# Fitting a nanobody to a biotin carboxyl carrier protein

A protein surface that mixes oily side chains, exposed backbone and scattered charges poses a chemical problem: a binder must cover the nonpolar parts while giving a partner to the polar groups it shuts away from water. Here the surface belongs to the biotin carboxyl carrier protein subunit of acetyl-CoA carboxylase from Pseudomonadota, and the binder is a nanobody. Every structure and outcome below reflects a computer prediction of the interface, not a laboratory measurement.

Target sequence: MASHIAGNVWQVLVHAGDSVKQGDALVVVESMKMEFPVTAPADGTVWKVFCNEGAQISAGQDLLVLQAGEDA

Starting nanobody: QVQLQESGGGLVQPGGSLTLSCAASGYDIISIPMGWFRQAPGKENEGVAAIDYLGRIITYADSVKGRFTISRDNAKDTVYLRMNSLKPEDTAIYYCASTILDRRSRPLRLYWGQGTQVTVSS

Structure prediction before any mutation:
Amino acid sequence: MASHIAGNVWQVLVHAGDSVKQGDALVVVESMKMEFPVTAPADGTVWKVFCNEGAQISAGQDLLVLQAGEDA
Amino acid sequence: QVQLQESGGGLVQPGGSLTLSCAASGYDIISIPMGWFRQAPGKENEGVAAIDYLGRIITYADSVKGRFTISRDNAKDTVYLRMNSLKPEDTAIYYCASTILDRRSRPLRLYWGQGTQVTVSS
């Protein structure tokens, strides 16, 4: 069963090369006037960002590549 | 194959209560659930509640404020939506949203769950 739920990228808070800790906000998605902060699932380094502010996103879409773990 | 599955839905009478939960399954993944939204038949999606990882920033839709409570248990990588004083207009499929990292392939993706039906009817 697939639900096609779309959101918009309201903010992109990180750039490639940034170090992040688990829980840091990376991207804010807005849907139906509610903001959903996309947070880091683990400590790591942002290797690449695929989303842009103002763009629509769909479920399962790549947002960014996070090299998780201690040091990448 | 990552699955994000809501549980706790069902049929309740007006004024009743339900608690939804959200769990991810998959090999070698990290999941951080972020909140809930719902879709009633013939309606567009509606954000219901959102919570940050630290539980410091919590947002509710006006239509549920005072009746629903979102919480998280980081030891279990789970969020809960406690729904009290349920009304017929709360009838919808409820979806959890989560950020998921596959540790092997490394892309970070946003997923919605498969949904759990909540029906409020006398």

Numbering runs sequentially along each chain and follows no antibody scheme. Each candidate is made from, and compared with, the best design so far, called the working design. All changes are in the binder.

## The CDR3 strand and the CDR2 edge

Problem. Binder Leu108, in CDR3, rests on target Pro41 and Leu64 and forms backbone hydrogen bonds with target Leu63 and Leu64. Does L108E leave predicted binding better or worse?

Solution. Worse. The model cannot place this candidate with confidence. A carboxylate probably fits poorly between two nonpolar side chains, where it would lose water without finding a partner.

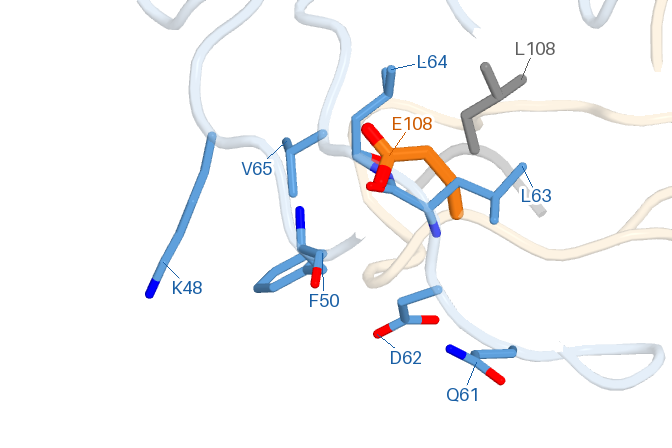
L108E laid onto the earlier pose near target Asp62, Leu63 and Leu64, with the old side chain gray, the new one orange and target residues blue. Dashes in these pictures mark polar contacts in a single prediction; only those that persist from model to model count as bonds in the text.

Problem. Binder Tyr53, in CDR2, hydrogen-bonds to target Gln22 and lies against Gln22 and Gly23. How does Y53G affect the design?

Solution. It probably underperforms the working design, and no reliable pose emerges. Glycine offers neither ring nor hydroxyl, and may also loosen the loop.

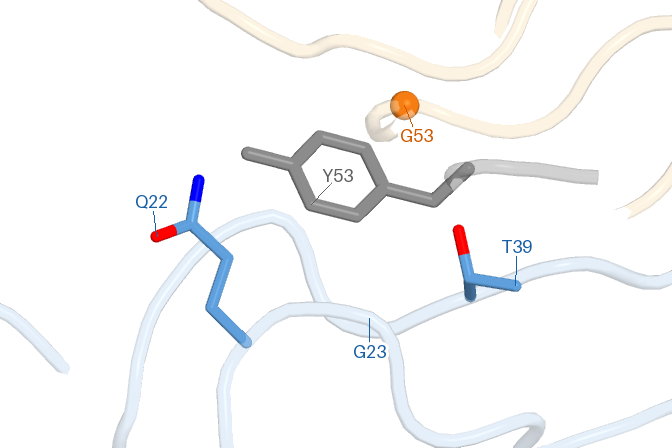
Y53G with target Gln22, Gly23 and Thr39.

Problem. Binder Asp52, also in CDR2, only grazes target Pro37. Does D52L retain, exceed or fall short of the working design's predicted binding?

Solution. It falls short, with no dependable pose. So faint a contact does not explain this; the aspartate may help shape its own loop.

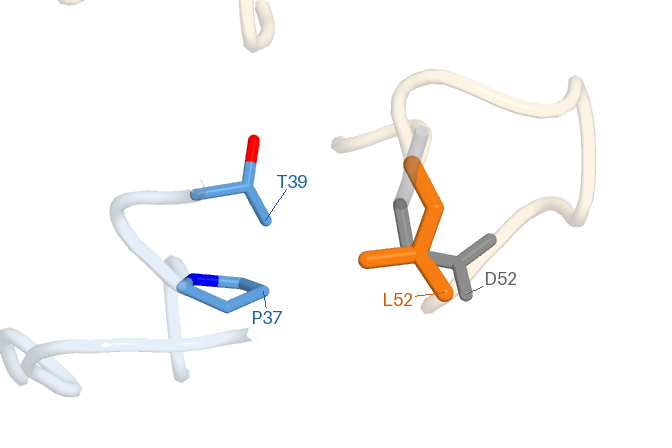
D52L with target Pro37 and Thr39.

## CDR1 and CDR3 across the target's face

Problem. Binder Ile32, in CDR1, leans on target Pro41. Binder Arg109, in CDR3, lies along target Gly60, Gln61 and Asp62, forming a salt bridge with the aspartate. Is I32V/R109N better or worse?

Solution. Predicted binding is worse, and the binder's placement becomes uncertain. Valine shortens a nonpolar contact and asparagine cannot form the salt bridge; either could be responsible.

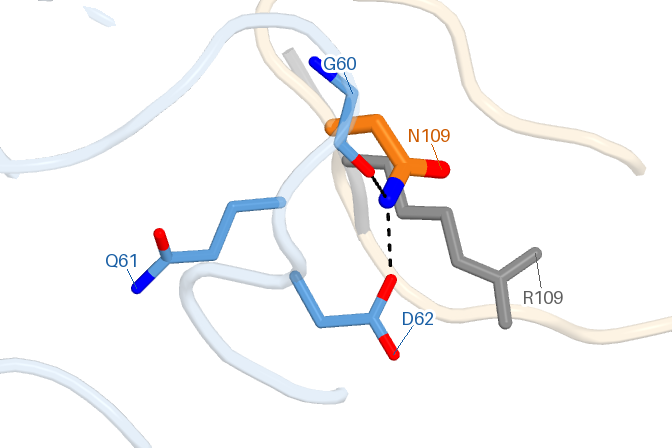
R109N with target Gly60, Gln61 and Asp62.

Problem. With binder Ile32 still on target Pro41 and Arg109 still paired with target Asp62, how does I32F/R109K compare?

Solution. It likely trails the working design, again without a trustworthy pose. Lysine keeps the charge but lacks arginine's flat, forked hydrogen-bonding group, while phenylalanine may be too bulky. Their effects cannot be separated.

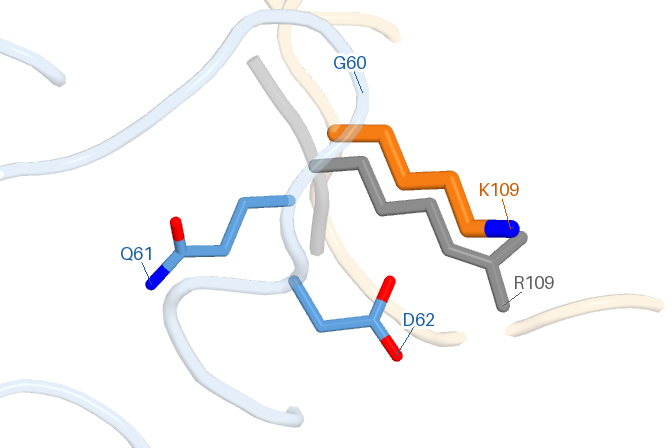
R109K with target Gly60, Gln61 and Asp62.

Problem. Binder Gly35, in CDR1, just brushes target Phe36, and binder Thr99, in CDR3, sits against target Val38. Does G35F/T99S retain, exceed or fall short of the working design's binding?

Solution. It is predicted to fall short, and the model settles on no pose. A ring may not fit where glycine stood, and serine lacks threonine's methyl group for packing. Neither is tested alone.

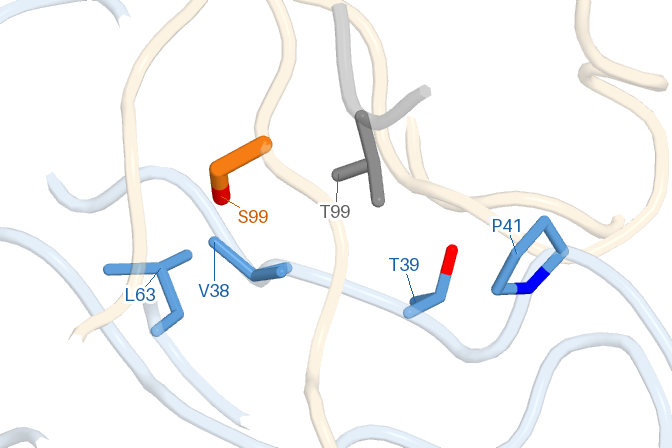
T99S laid onto the earlier pose near target Val38, Thr39, Pro41 and Leu63.

Problem. In CDR3, binder Arg106 makes a backbone hydrogen bond with target Leu66, and binder Pro107 lightly touches target Asp62, Leu64 and Val65. Is R106G/P107R better or worse?

Solution. Predicted binding is far better, and this becomes the working design. Gly106 keeps the backbone bond, which needs no side chain, while Arg107 packs against target Asp62 and forms a salt bridge with it. The loop's net charge is unchanged, so the gain plausibly comes from placing the arginine better, from a freer backbone, or from both. The credit belongs to the pair.

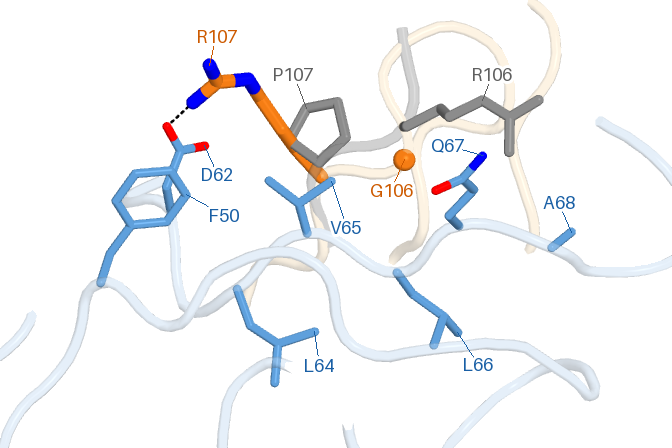
R106G/P107R with target Asp62, Leu64, Val65 and Leu66.

## Around target Pro41 and Asp62

Problem. Binder Pro33, in CDR1, has no lasting contact with the target. What does P33I do?

Solution. It probably underperforms the working design. Ile33 does reach target Phe36, Pro37 and Val38, and binder Ile32 and Leu108 gain contacts with target Val38 and Leu63, respectively. However, binder Tyr95 leaves target Ser3, and binder Tyr111 leaves target Gly60. Proline may hold CDR1 in a shape worth more than the added packing.

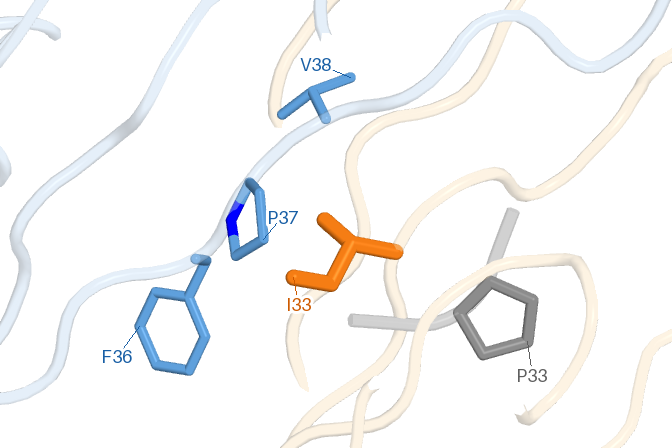
P33I with target Phe36, Pro37 and Val38, the old binder laid onto the new pose.

Problem. Binder Leu108 still covers target Pro41 and Leu64 and pairs with the backbone of target Leu63 and Leu64. Does L108E, made now alongside Gly106 and Arg107, retain, exceed or fall short of the working design's binding?

Solution. The prediction falls short. This time there is a pose to inspect: Glu108 keeps the backbone bonds and the Leu64 contact but loses Pro41, and binder Tyr95 loses target Ser3. Both glutamate candidates suggest that this spot wants a nonpolar side chain.

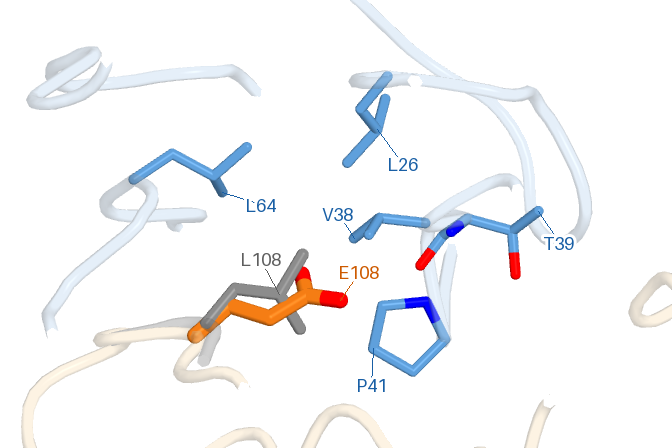
L108E with target Leu26, Val38, Pro41 and Leu64.

Problem. Binder Arg109 runs along target Gly60 and Gln61 and forms its salt bridge with target Asp62. Is R109E better or worse?

Solution. Modelled binding is worse. Glu109 still touches Gln61 and Asp62, but now sets one negative charge beside another. Trading attraction for repulsion is the likely cause. The contact between binder Tyr95 and target Ser3 also goes.

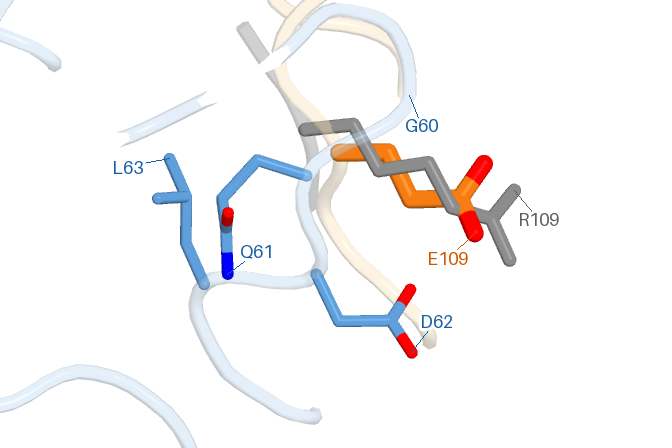
R109E with target Gly60, Gln61, Asp62 and Leu63.

Problem. In this working design, binder Tyr53 only skims target Gln22, Gly23 and Thr39, and binder Pro33 has no steady partner. How does P33I/Y53F fare?

Solution. It is expected to trail the working design. Ile33 meets target Phe36 and Pro37, Phe53 reaches target Pro41, and binder Ile32 and Leu108 pick up target Thr39 and Leu63, while binder Tyr95 again loses target Ser3. P33I was already unfavorable alone, so this says little about Phe53 except that it does not rescue the change.

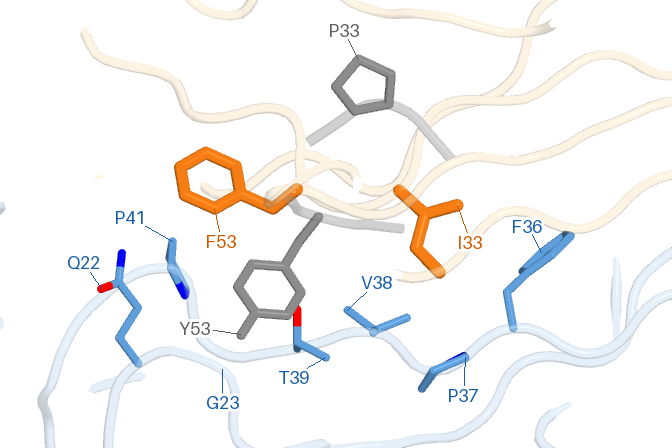
P33I/Y53F with target Gln22, Phe36, Pro37, Thr39 and Pro41.

Problem. Binder Gly35 grazes target Phe36, while binder Leu108 packs against target Pro41 and Leu64 and bonds to the neighboring backbone. Does G35S/L108V retain, exceed or fall short of the working design's binding?

Solution. It falls short in the prediction. Ser35 remains marginal and Val108 keeps leucine's partners, but binder Ile30 loses target Pro41 and binder Tyr95 loses target Ser3. The shorter valine may fill the space less well, or serine may disturb the binder; the contacts do not decide between them.

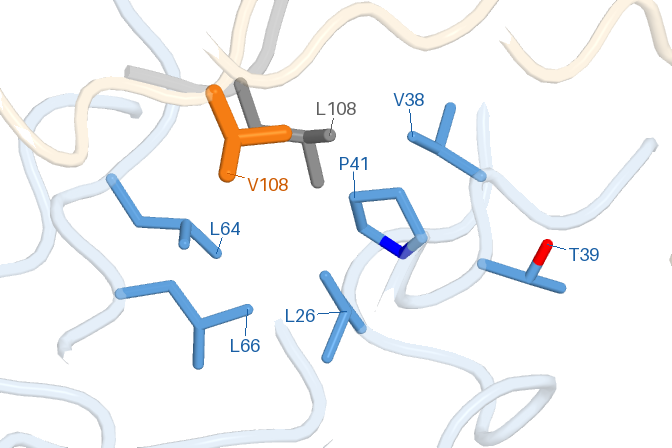
L108V with target Leu26, Val38, Pro41, Leu64 and Leu66.

Problem. Binder Tyr53 lies loosely by target Gln22, Gly23 and Thr39, and binder Leu101, in CDR3, rests on target Pro41. Is Y53D/L101I better or worse?

Solution. Computed binding is worse. Asp53 makes only glancing contact with target Gly23, Thr39 and Ala40, and Ile101 stays on Pro41. The contacts explain little: binder Tyr95 loses target Ser3, but that happens with many unrelated changes.

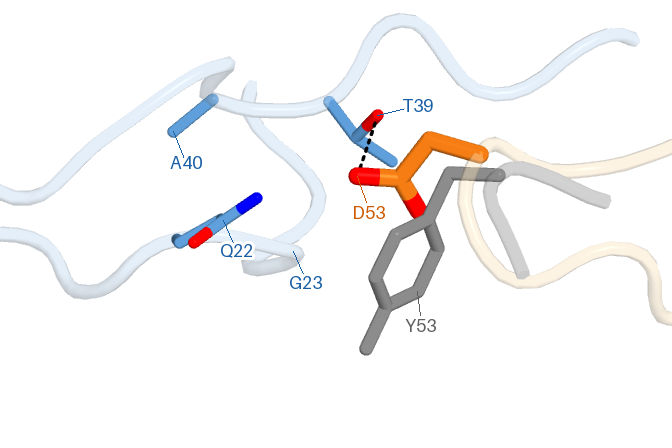
Y53D with target Gln22, Gly23, Thr39 and Ala40.

## The tip and base of CDR3

Problem. Binder Ser105, near the tip of CDR3, scarcely reaches target Val65. What is the effect of S105L?

Solution. It probably matches the working design, and the change is not kept. Leu105 hardly touches Val65 either, so the extra nonpolar surface seems to find nothing to cover.

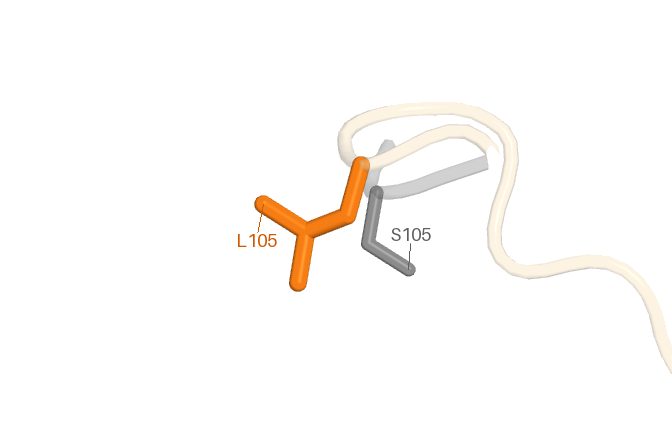
S105L, with no target residue close enough to be drawn.

Problem. Binder Thr99, at the base of CDR3, contacts target Val38. Does T99F retain, exceed or fall short of the working design's binding?

Solution. It is predicted to exceed it, and Phe99 joins Gly106 and Arg107 in the working design. The ring spans target Val29, Val38 and Leu63, apparently filling a nonpolar patch that threonine only edged. Binder Ile57, Leu101 and Leu110 gain contacts with target Pro37, Leu66 and Ser58, respectively. Binder Tyr111 leaves target Gly60, and binder Arg109 stops packing on target Asp62, though their salt bridge survives.

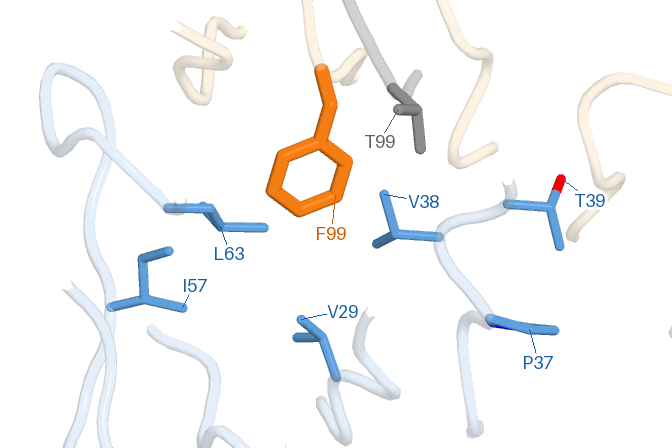
T99F with target Val29, Val38, Ile57 and Leu63.

Problem. Binder Arg103, in CDR3, is barely in reach of target Ala68 and Glu70. Is R103Y better or worse?

Solution. Predicted binding is worse. Tyr103 settles on Ala68, but binder Arg109 loses its hydrogen bond to the backbone of target Gly60 and its packing on target Gln61. The loop may have shifted, and removing a positive charge near Glu70 could also cost some attraction.

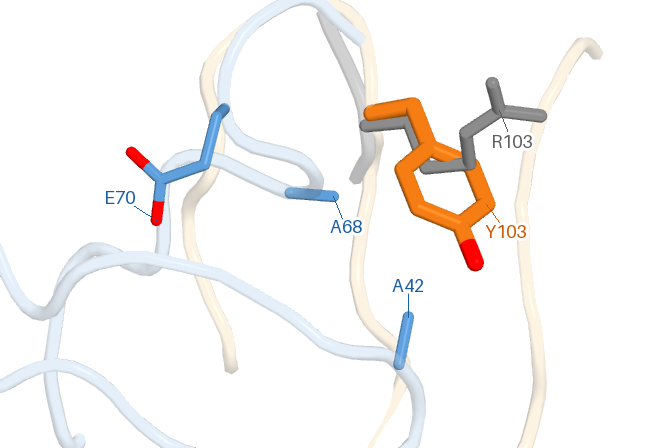
R103Y with target Ala42, Ala68 and Glu70.

Problem. Binder Tyr53 now makes a backbone hydrogen bond to target Thr39 and leans on target Pro41. Binder Leu110, in CDR3, covers target Ile57, Ser58 and Ala59 and pairs with the backbone of target Gly60 and Gln61. How does Y53R/L110K compare?

Solution. It probably underperforms by a wide margin, and no credible pose remains. Both changes put positive charge where a side chain covered largely nonpolar surface. That is a likely cause, though neither can be blamed alone.

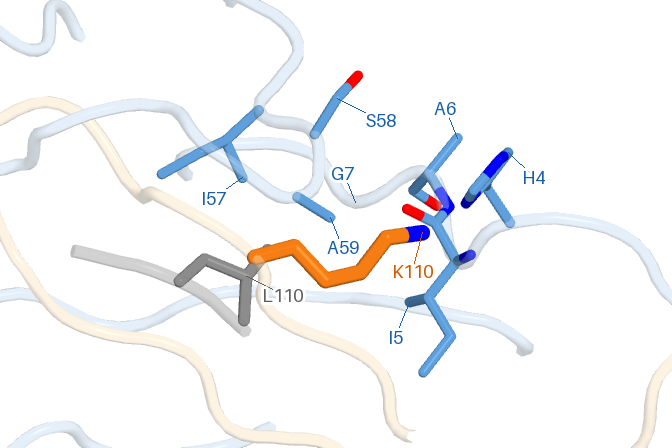
L110K laid onto the earlier pose near target Ile5, Ile57, Ser58 and Ala59.

## What this target wants

The best design overall carries T99F/R106G/P107R. It is predicted to bind far better than the start, with moderate confidence in the modelled interface.

Final nanobody: QVQLQESGGGLVQPGGSLTLSCAASGYDIISIPMGWFRQAPGKENEGVAAIDYLGRIITYADSVKGRFTISRDNAKDTVYLRMNSLKPEDTAIYYCASFILDRRSGRLRLYWGQGTQVTVSS

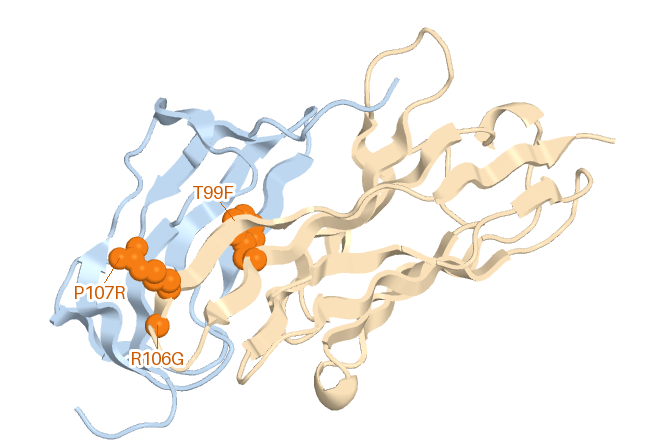
The whole final complex, with the target pale blue, the binder pale orange and the side chains of T99F/R106G/P107R as orange spheres.

The predictions favor a CDR3 that lies along the target like an added strand, with binder residues 106, 108 and 110 making backbone hydrogen bonds to target Leu66, Leu64, Leu63, Gln61 and Gly60. They favor arginines at binder positions 107 and 109, both facing target Asp62, with the former introduced together with Gly106. They also favor an aromatic ring at binder position 99 over target Val29, Val38 and Leu63, and retained leucines at 108 and 110 against target Leu64 and Ile57.

Around this core, binder Ile30, Ile32 and Tyr53 cover target Pro41, while the binder's framework residues Phe37 and Trp112 meet target Ile5. The predictions support keeping binder Pro33, Asp52 and Arg103, although they made little direct contact when tested, and probably Gly35 too.

They disfavor acidic side chains at binder positions 108 and 109, glycine at 53, and the pair of positive charges at 53 and 110. Added nonpolar bulk appears to pay only where it reaches a matching patch without disturbing the loop that carries it.